# Substitutions in an antibody Fv against an mRNA interferase

The target, an mRNA interferase: MYRGEVWLVNLDPTVGTEISKKRPCIIVNDDAIGILPLKVIVPVTDWKERYAVRPWMVRLEPSTENSLAKVSGVDTFQIRSVSETRLVRKLGQISDSEMQLICQALAVVLNISHPIY

The starting Fv: VH: EVQLVESGGGLVQPGGSLRLSCAASGFTFGYNNMNWVRQAPGKGLEWVGEILIKLKDGTTHYAESVKGRFTISRDDSKNSLYLQMNSLKTEDTAVYYCARTDWLFRADGTGFNGFDPWGQGTTVTVSS VL: DIVMTQTPLSLSVTPGQPASISCKSSQSLLEDDEYYGLNWVLQKPGQSPQRLIYEISNRASGVPDRFSGSGSGTDFTLKISRVEAEDVGVYYCMQSSGLYTFGQGTKLEIK

Folding the sequences together gives this model.
Amino acid sequence: MYRGEVWLVNLDPTVGTEISKKRPCIIVNDDAIGILPLKVIVPVTDWKERYAVRPWMVRLEPSTENSLAKVSGVDTFQIRSVSETRLVRKLGQISDSEMQLICQALAVVLNISHPIY
Amino acid sequence: EVQLVESGGGLVQPGGSLRLSCAASGFTFGYNNMNWVRQAPGKGLEWVGEILIKLKDGTTHYAESVKGRFTISRDDSKNSLYLQMNSLKTEDTAVYYCARTDWLFRADGTGFNGFDPWGQGTTVTVSS
Amino acid sequence: DIVMTQTPLSLSVTPGQPASISCKSSQSLLEDDEYYGLNWVLQKPGQSPQRLIYEISNRASGVPDRFSGSGSGTDFTLKISRVEAEDVGVYYCMQSSGLYTFGQGTKLEIK
């Protein structure tokens, strides 16, 4: 289980407005951070045209490497830390450029000032 | 305190050009989509256009009434939004507001966009 | 473009009496079978516009509970249960389901 991998993740049970069900998710935490058996993930959903204007929604095109079946949205606002036991199976891997877009969207969600020192 | 302050309004002849500015403070300007909205004298509000953040390629959208004549731009290093108005018509006479796209969510997680805050407005008069 | 039609365009109300404003859209504002891109904006005399109600019925911060919104599909209503002097201004419905458009505005005055 490594950063940038796409996994099918069981997000149930959930509370309130949390995204639920089994969904593709992308591991975004650094591989060296691993004292506990947790992964930080962002879920993937079907692309909707209204997502184009949402700063936290990242559009991904399907590719052989990422194994997405169709144009998808990465919902970085639904970032969460989950137990590794929630990760069902690996589906694929995103590119470095796809990860960079996700990290830029996460900086928006978290209001992280750039640069970092 | 989140603030938007417009400037650059004035008197201009039909066919002329004018550039409006909007200075932003109190929030991370580069992470926010921005809008221009106008109000003709004695009339209602009319959305002019929007510009998205750089992560969304700075994409712009315009109302049909201004498309091809107006250009929205931004300079995130200066926390500034701009409206370049060309080929001005008397119908463009209005108070021009800048407004930040604001994202609001219900308890069930459904969300939508509105505008908050709005600037104080700057007046553009197009007449001979 | 989605056309927003408000009625009435002007309303004169005695303090303490109710007021009701209708807004109709040229097409459904329901998005993804989940939510509506319908807002209400208030412009008080001599002031910039300000958010009043978002997503049909949710009051913005600082908006009194005498303001309520309702509706679905293409038909929406803003109600003020007891009009006060501070409520004077122009009320706009605004849709955000497509490219933003406003209703014509409803001017609320005190008799």

Numbering is sequential along each chain, not by an antibody scheme. All structures and binding effects here were computed, and none were measured.

The site centred on target R50 to M57, where arginines sit beside the hydrophobic V53, P55 and W56. All three heavy CDRs met this stretch, while light CDR1 faced its arginines. The heavy chain also reached target F77, a helix spanning target L101 to V108, and the loop after it. Each design was made from the best one so far, which I call the reference.

## Design 1: heavy K56I + light Y35F

This variant's predicted affinity was far lower than the starting Fv's. Heavy K56 in CDR2 had hydrogen-bonded to the backbone of target R54 and M57, and light Y35 to target R50 and R54. Neither new side chain can hydrogen-bond, which may explain the drop, but the complex could not be modelled reliably.

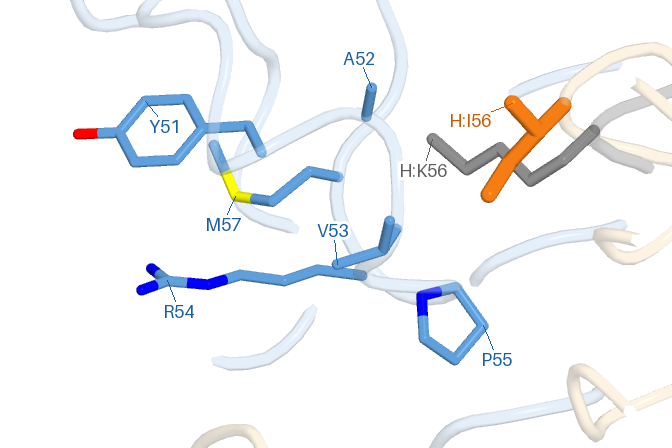
Heavy K56I near target A52, R54, P55 and M57, with the old side chain gray, the new one orange and target residues blue. Dashes in these pictures mark polar contacts in a single prediction; the text counts only contacts that most of the models share.

## Design 2: heavy L104V

The prediction classed heavy L104V as affinity-enhancing, and it became the reference. Neither side chain at this CDR3 position touched the target consistently. However, heavy T110 gained a backbone hydrogen bond to target R54 and packing against target W56, so valine may have helped by reshaping the loop.

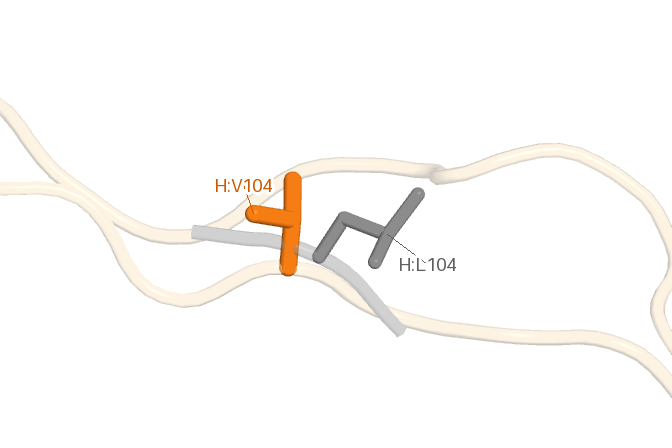
Heavy L104V, with no target residue close enough to draw.

## Design 3: heavy N32Y

Grafting heavy N32Y onto the reference loosened its predicted grip. This CDR1 position had no stable contact before or after. Heavy A107 gained a backbone hydrogen bond to target T17 while heavy T110 lost its bond to target R54, suggesting that the larger ring displaced CDR3.

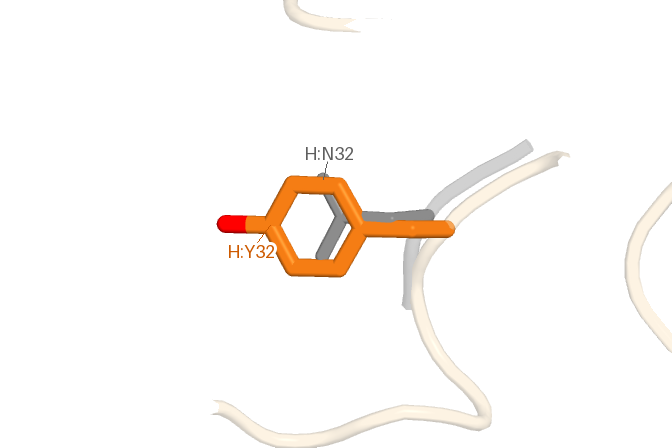
Heavy N32Y, with no target residue in drawing range.

## Design 4: heavy G58Y + heavy A107D

Relative to the reference, this pair made the computed interaction stronger, and both substitutions were carried forward. Heavy position 58 in CDR2 formed no lasting contact, and heavy 107 in CDR3 only grazed target T17 either way. The contacts neither explain the gain nor show which substitution supplied it.

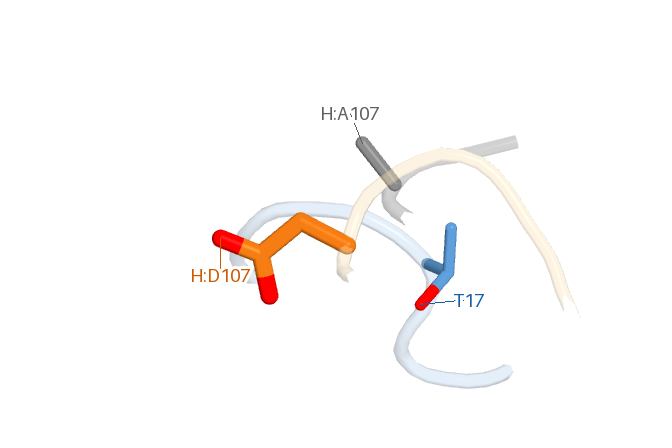
Heavy A107D beside target T17.

## Design 5: heavy T110D

In the modelled complex, heavy T110D bound less favorably than the reference. The CDR3 aspartate kept threonine's packing against target W56, hydrogen-bonded to it, and added a salt bridge and backbone hydrogen bond to target R54. Perhaps, in this loop context, those bonds did not repay the cost of stripping water from a carboxylate.

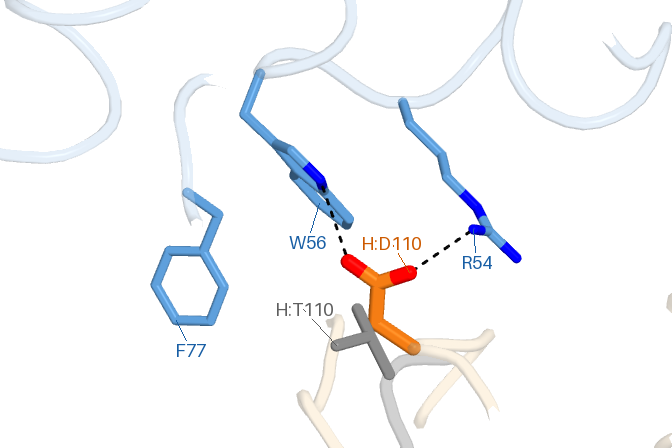
Heavy T110D with target R54, W56 and F77.

## Design 6: heavy D102S

The expected affinity of heavy D102S was about the same as that of the reference, which stayed in place. Neither residue at this CDR3 position engaged the target steadily, consistent with the charge mattering little there.

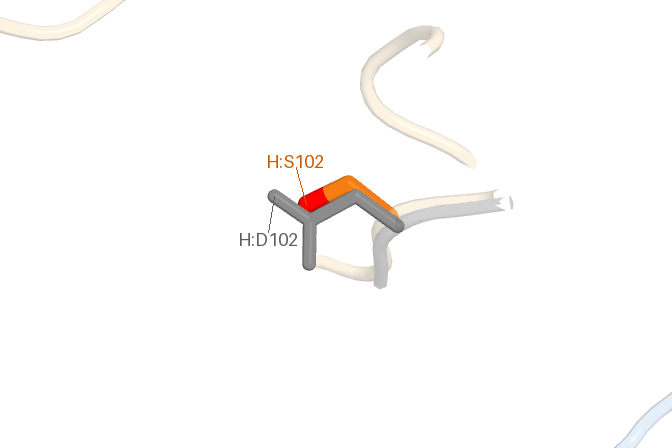
Heavy D102S, with no target residue near enough to show.

## Design 7: heavy T101L + heavy T110D

This pair was predicted to be strongly affinity-reducing. In the reference CDR3, heavy T101 had no stable contact and heavy T110 rested on target W56. The variant gave no trustworthy binding geometry, but the drop exceeded that of heavy T110D alone, which implicates the leucine.

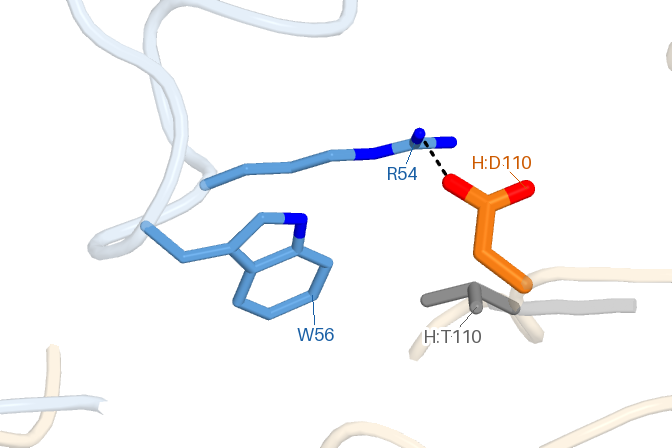
Heavy T110D with target R54 and W56.

## Design 8: heavy G111A + light L30V

Adding these substitutions left the predicted grip essentially unchanged, and neither was kept. Heavy G111 in CDR3 had brushed target R54. Alanine packed against target W56 while heavy T110 lost that contact, possibly an even trade. Light position 30 in CDR1 remained without a steady contact.

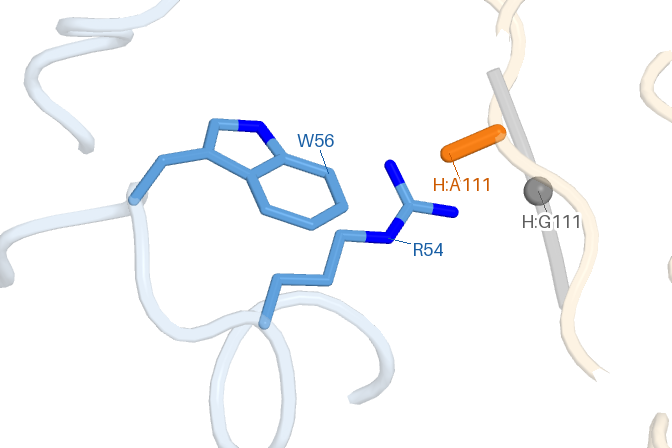
Heavy G111A beside target R54 and W56.

## Design 9: heavy W103F + light D32F

Compared with the reference, this pair made the modelled interaction much weaker. Heavy F103 in CDR3 still covered target V53 through W56, as tryptophan had. Light F32 in CDR1 lost aspartate's salt bridge to target R50 and only skimmed target K48. Removing an acid from this basic patch is a plausible cause, though the smaller heavy-chain ring may also have contributed.

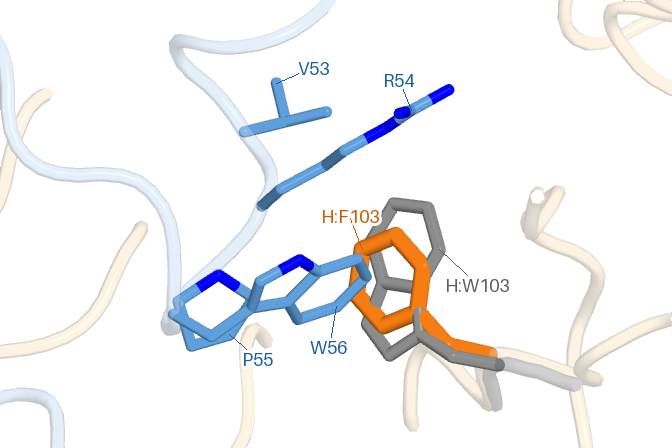
Heavy W103F against target V53, R54, P55 and W56.

## Design 10: heavy E50Y + heavy F105V

As modelled, this variant bound about as favorably as the reference and was not adopted. Heavy Y50 in CDR2 packed against target V53, which glutamate had hardly reached. Heavy V105 in CDR3 kept phenylalanine's contact with target F77 but lost target W56. The two effects may have cancelled.

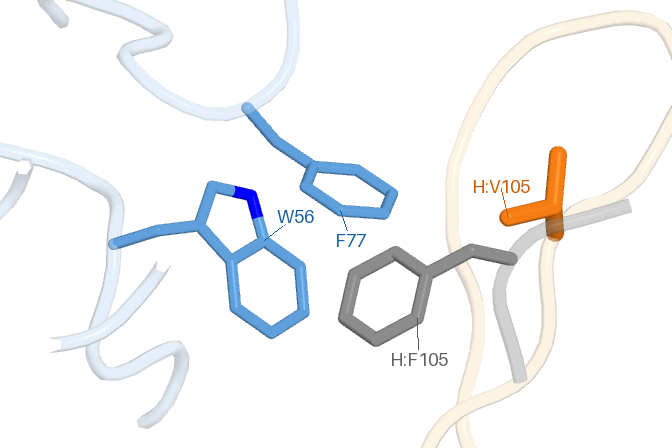
Heavy F105V with target W56 and F77.

## Design 11: heavy F105E

Predicted affinity for heavy F105E was lower than the reference's. Like valine, glutamate retained target F77 and lost target W56. A charge probably suits this aromatic patch poorly, although heavy E50Y might also have masked a cost of valine in the previous design.

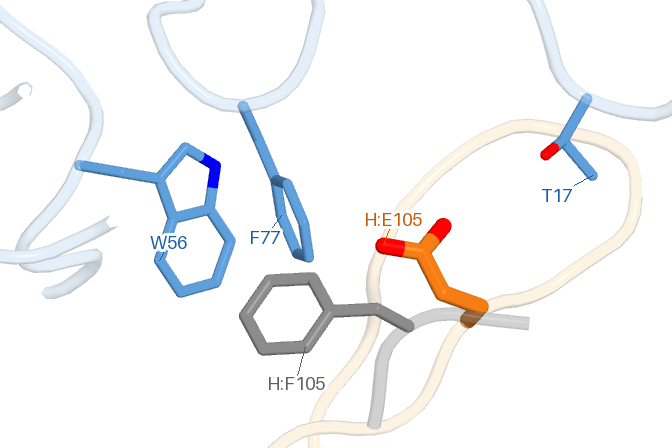
Heavy F105E with target T17, W56 and F77.

## Design 12: heavy N33V + heavy D108N

The computation classed this pair as strongly affinity-reducing. Heavy N33 in CDR1 had hydrogen-bonded to the backbone of target V53, whereas valine merely brushed target V53 and P55. Heavy D108N in CDR3 gave up a marginal contact with target T17. The missing hydrogen bond seems the likelier cause, but it was not isolated.

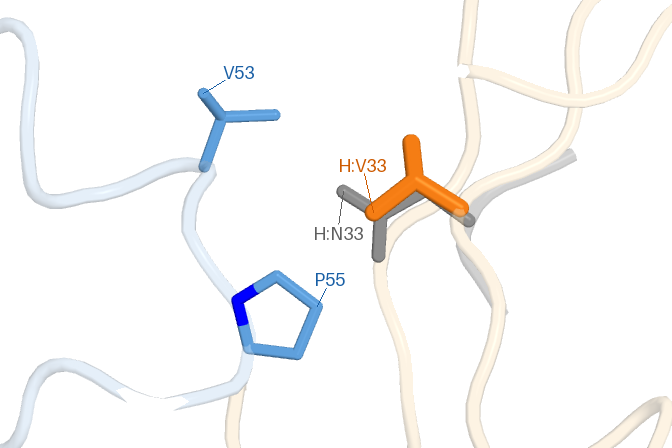
Heavy N33V near target V53 and P55.

## Design 13: heavy D107A + heavy G111P

Putting this CDR3 pair on the reference left its computed grip about the same, so the reference stood. Heavy A107 lost aspartate's faint contact with target T17. Proline packed against target R54 and W56, more than glycine had managed, but heavy T110 again lost target W56.

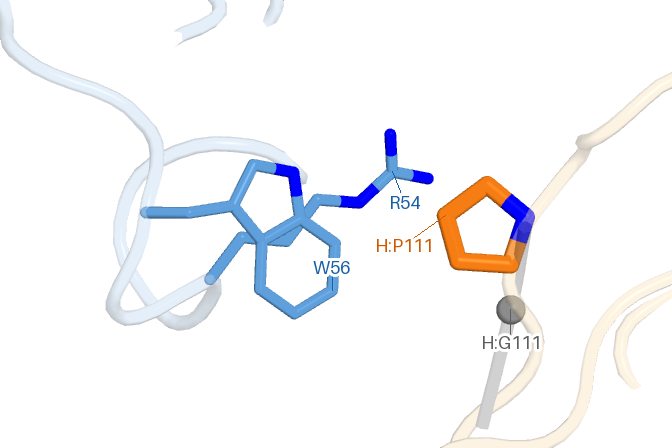
Heavy G111P beside target R54 and W56.

## Design 14: heavy T110D + heavy G111A

Together, these substitutions made the predicted interaction stronger, giving a new reference. Heavy D110 exchanged threonine's packing on target W56 for salt bridges to target R50 and R54. Heavy A111 took over that packing and hydrogen-bonded through its backbone to target R54.

The aspartate had hurt alone, and the alanine had been neutral alongside light L30V. My inference is that they cooperated, with alanine covering the tryptophan and freeing the acid to face both arginines.

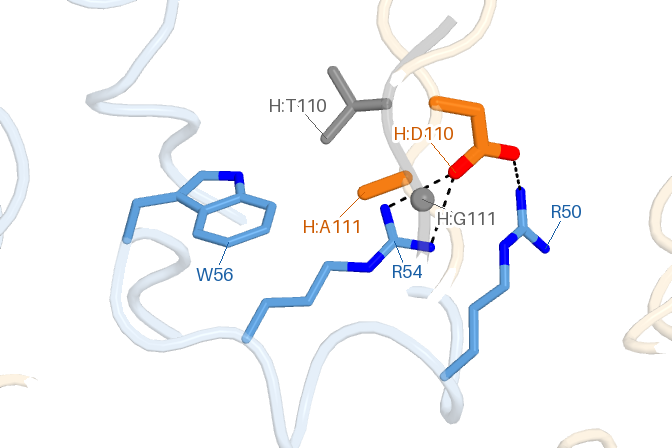
Heavy T110D + heavy G111A with target R50, R54 and W56.

## Design 15: heavy T101L

In the computed complex, heavy T101L bound far less favorably than the reference. Neither residue made a steady target contact, yet heavy K56 lost its packing against target P55. A bulkier side chain at the base of CDR3 may have disturbed the neighbouring loops, which would also fit design 7.

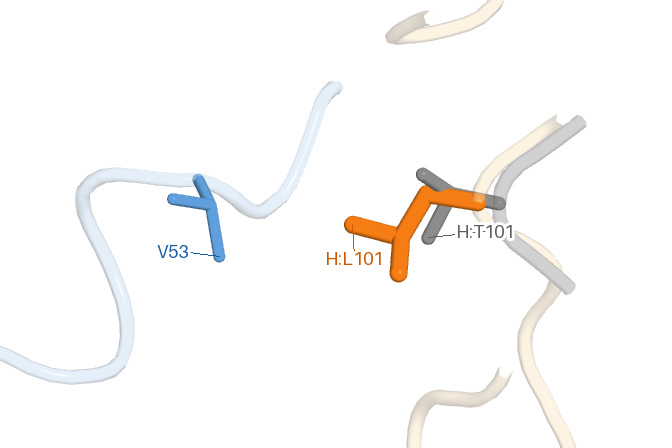
Heavy T101L near target V53.

## Design 16: heavy I53P + heavy A111D

This variant's expected affinity was far below the reference's. In CDR2, heavy I53 had packed against target P55, which proline scarcely reached. Heavy D111 lost alanine's contacts with target R54 and W56, and heavy D110 lost its salt bridge to target R50, although light D32 gained packing there. Either substitution could account for the drop.

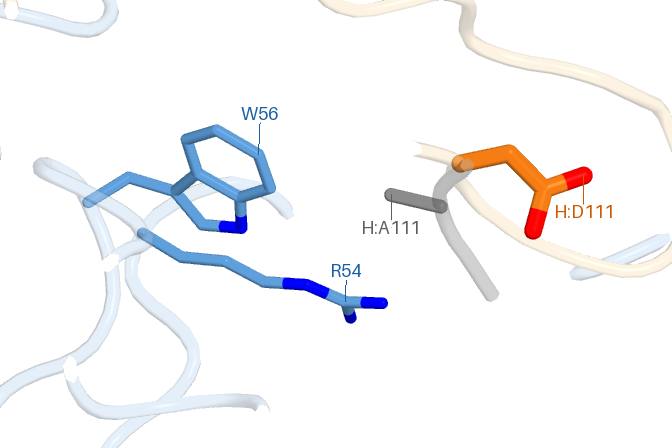
Heavy A111D with target R54 and W56.

## Design 17: heavy T28S + heavy K56Y

The prediction marked this pair as strongly affinity-reducing. Heavy T28 in CDR1 had hydrogen-bonded to target N111, and heavy K56 to the backbone of target A52, R54 and M57. No dependable complex emerged, so the new contacts are unknown. The same happened in design 1, which points to the lysine, though it was never replaced alone.

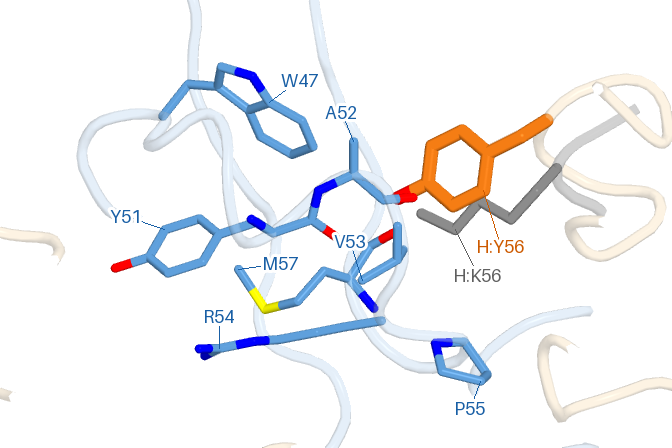
Heavy K56Y laid onto the earlier design's pose, near target A52, R54, P55 and M57.

## The final design and what the target wants

Design 14 was the best overall, with far better predicted binding than the start. It carried heavy G58Y + L104V + A107D + T110D + G111A and an unchanged light chain.

Its sequence: VH: EVQLVESGGGLVQPGGSLRLSCAASGFTFGYNNMNWVRQAPGKGLEWVGEILIKLKDYTTHYAESVKGRFTISRDDSKNSLYLQMNSLKTEDTAVYYCARTDWVFRDDGDAFNGFDPWGQGTTVTVSS VL: DIVMTQTPLSLSVTPGQPASISCKSSQSLLEDDEYYGLNWVLQKPGQSPQRLIYEISNRASGVPDRFSGSGSGTDFTLKISRVEAEDVGVYYCMQSSGLYTFGQGTKLEIK

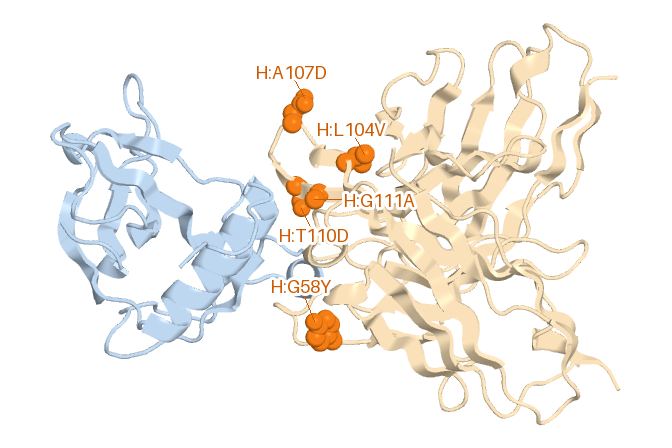
The whole final complex, with the target pale blue, the binder pale orange and side chains that differ from the start as orange spheres.

The predictions favor hydrophobic cover over target V53, P55, W56 and F77, supplied by heavy L52, I53, W103 and F105. They also appear to favor hydrogen-bond donors at heavy N33 and K56, facing the target backbone. Acids suit the target's arginines: light D32 and E34 paired with target R50, and heavy D110 with target R50 and R54, though it helped only beside the small, nonpolar heavy A111. Heavy Y31 and L55 packed against the target helix but were never varied.

The predictions argue against leucine at heavy 101, tyrosine at heavy 32 and glutamate at heavy 105. Less certainly, since these came in pairs, they disfavor replacing heavy N33, heavy K56 or light D32, shrinking heavy W103, and placing proline at heavy 53 or an acid at heavy 111.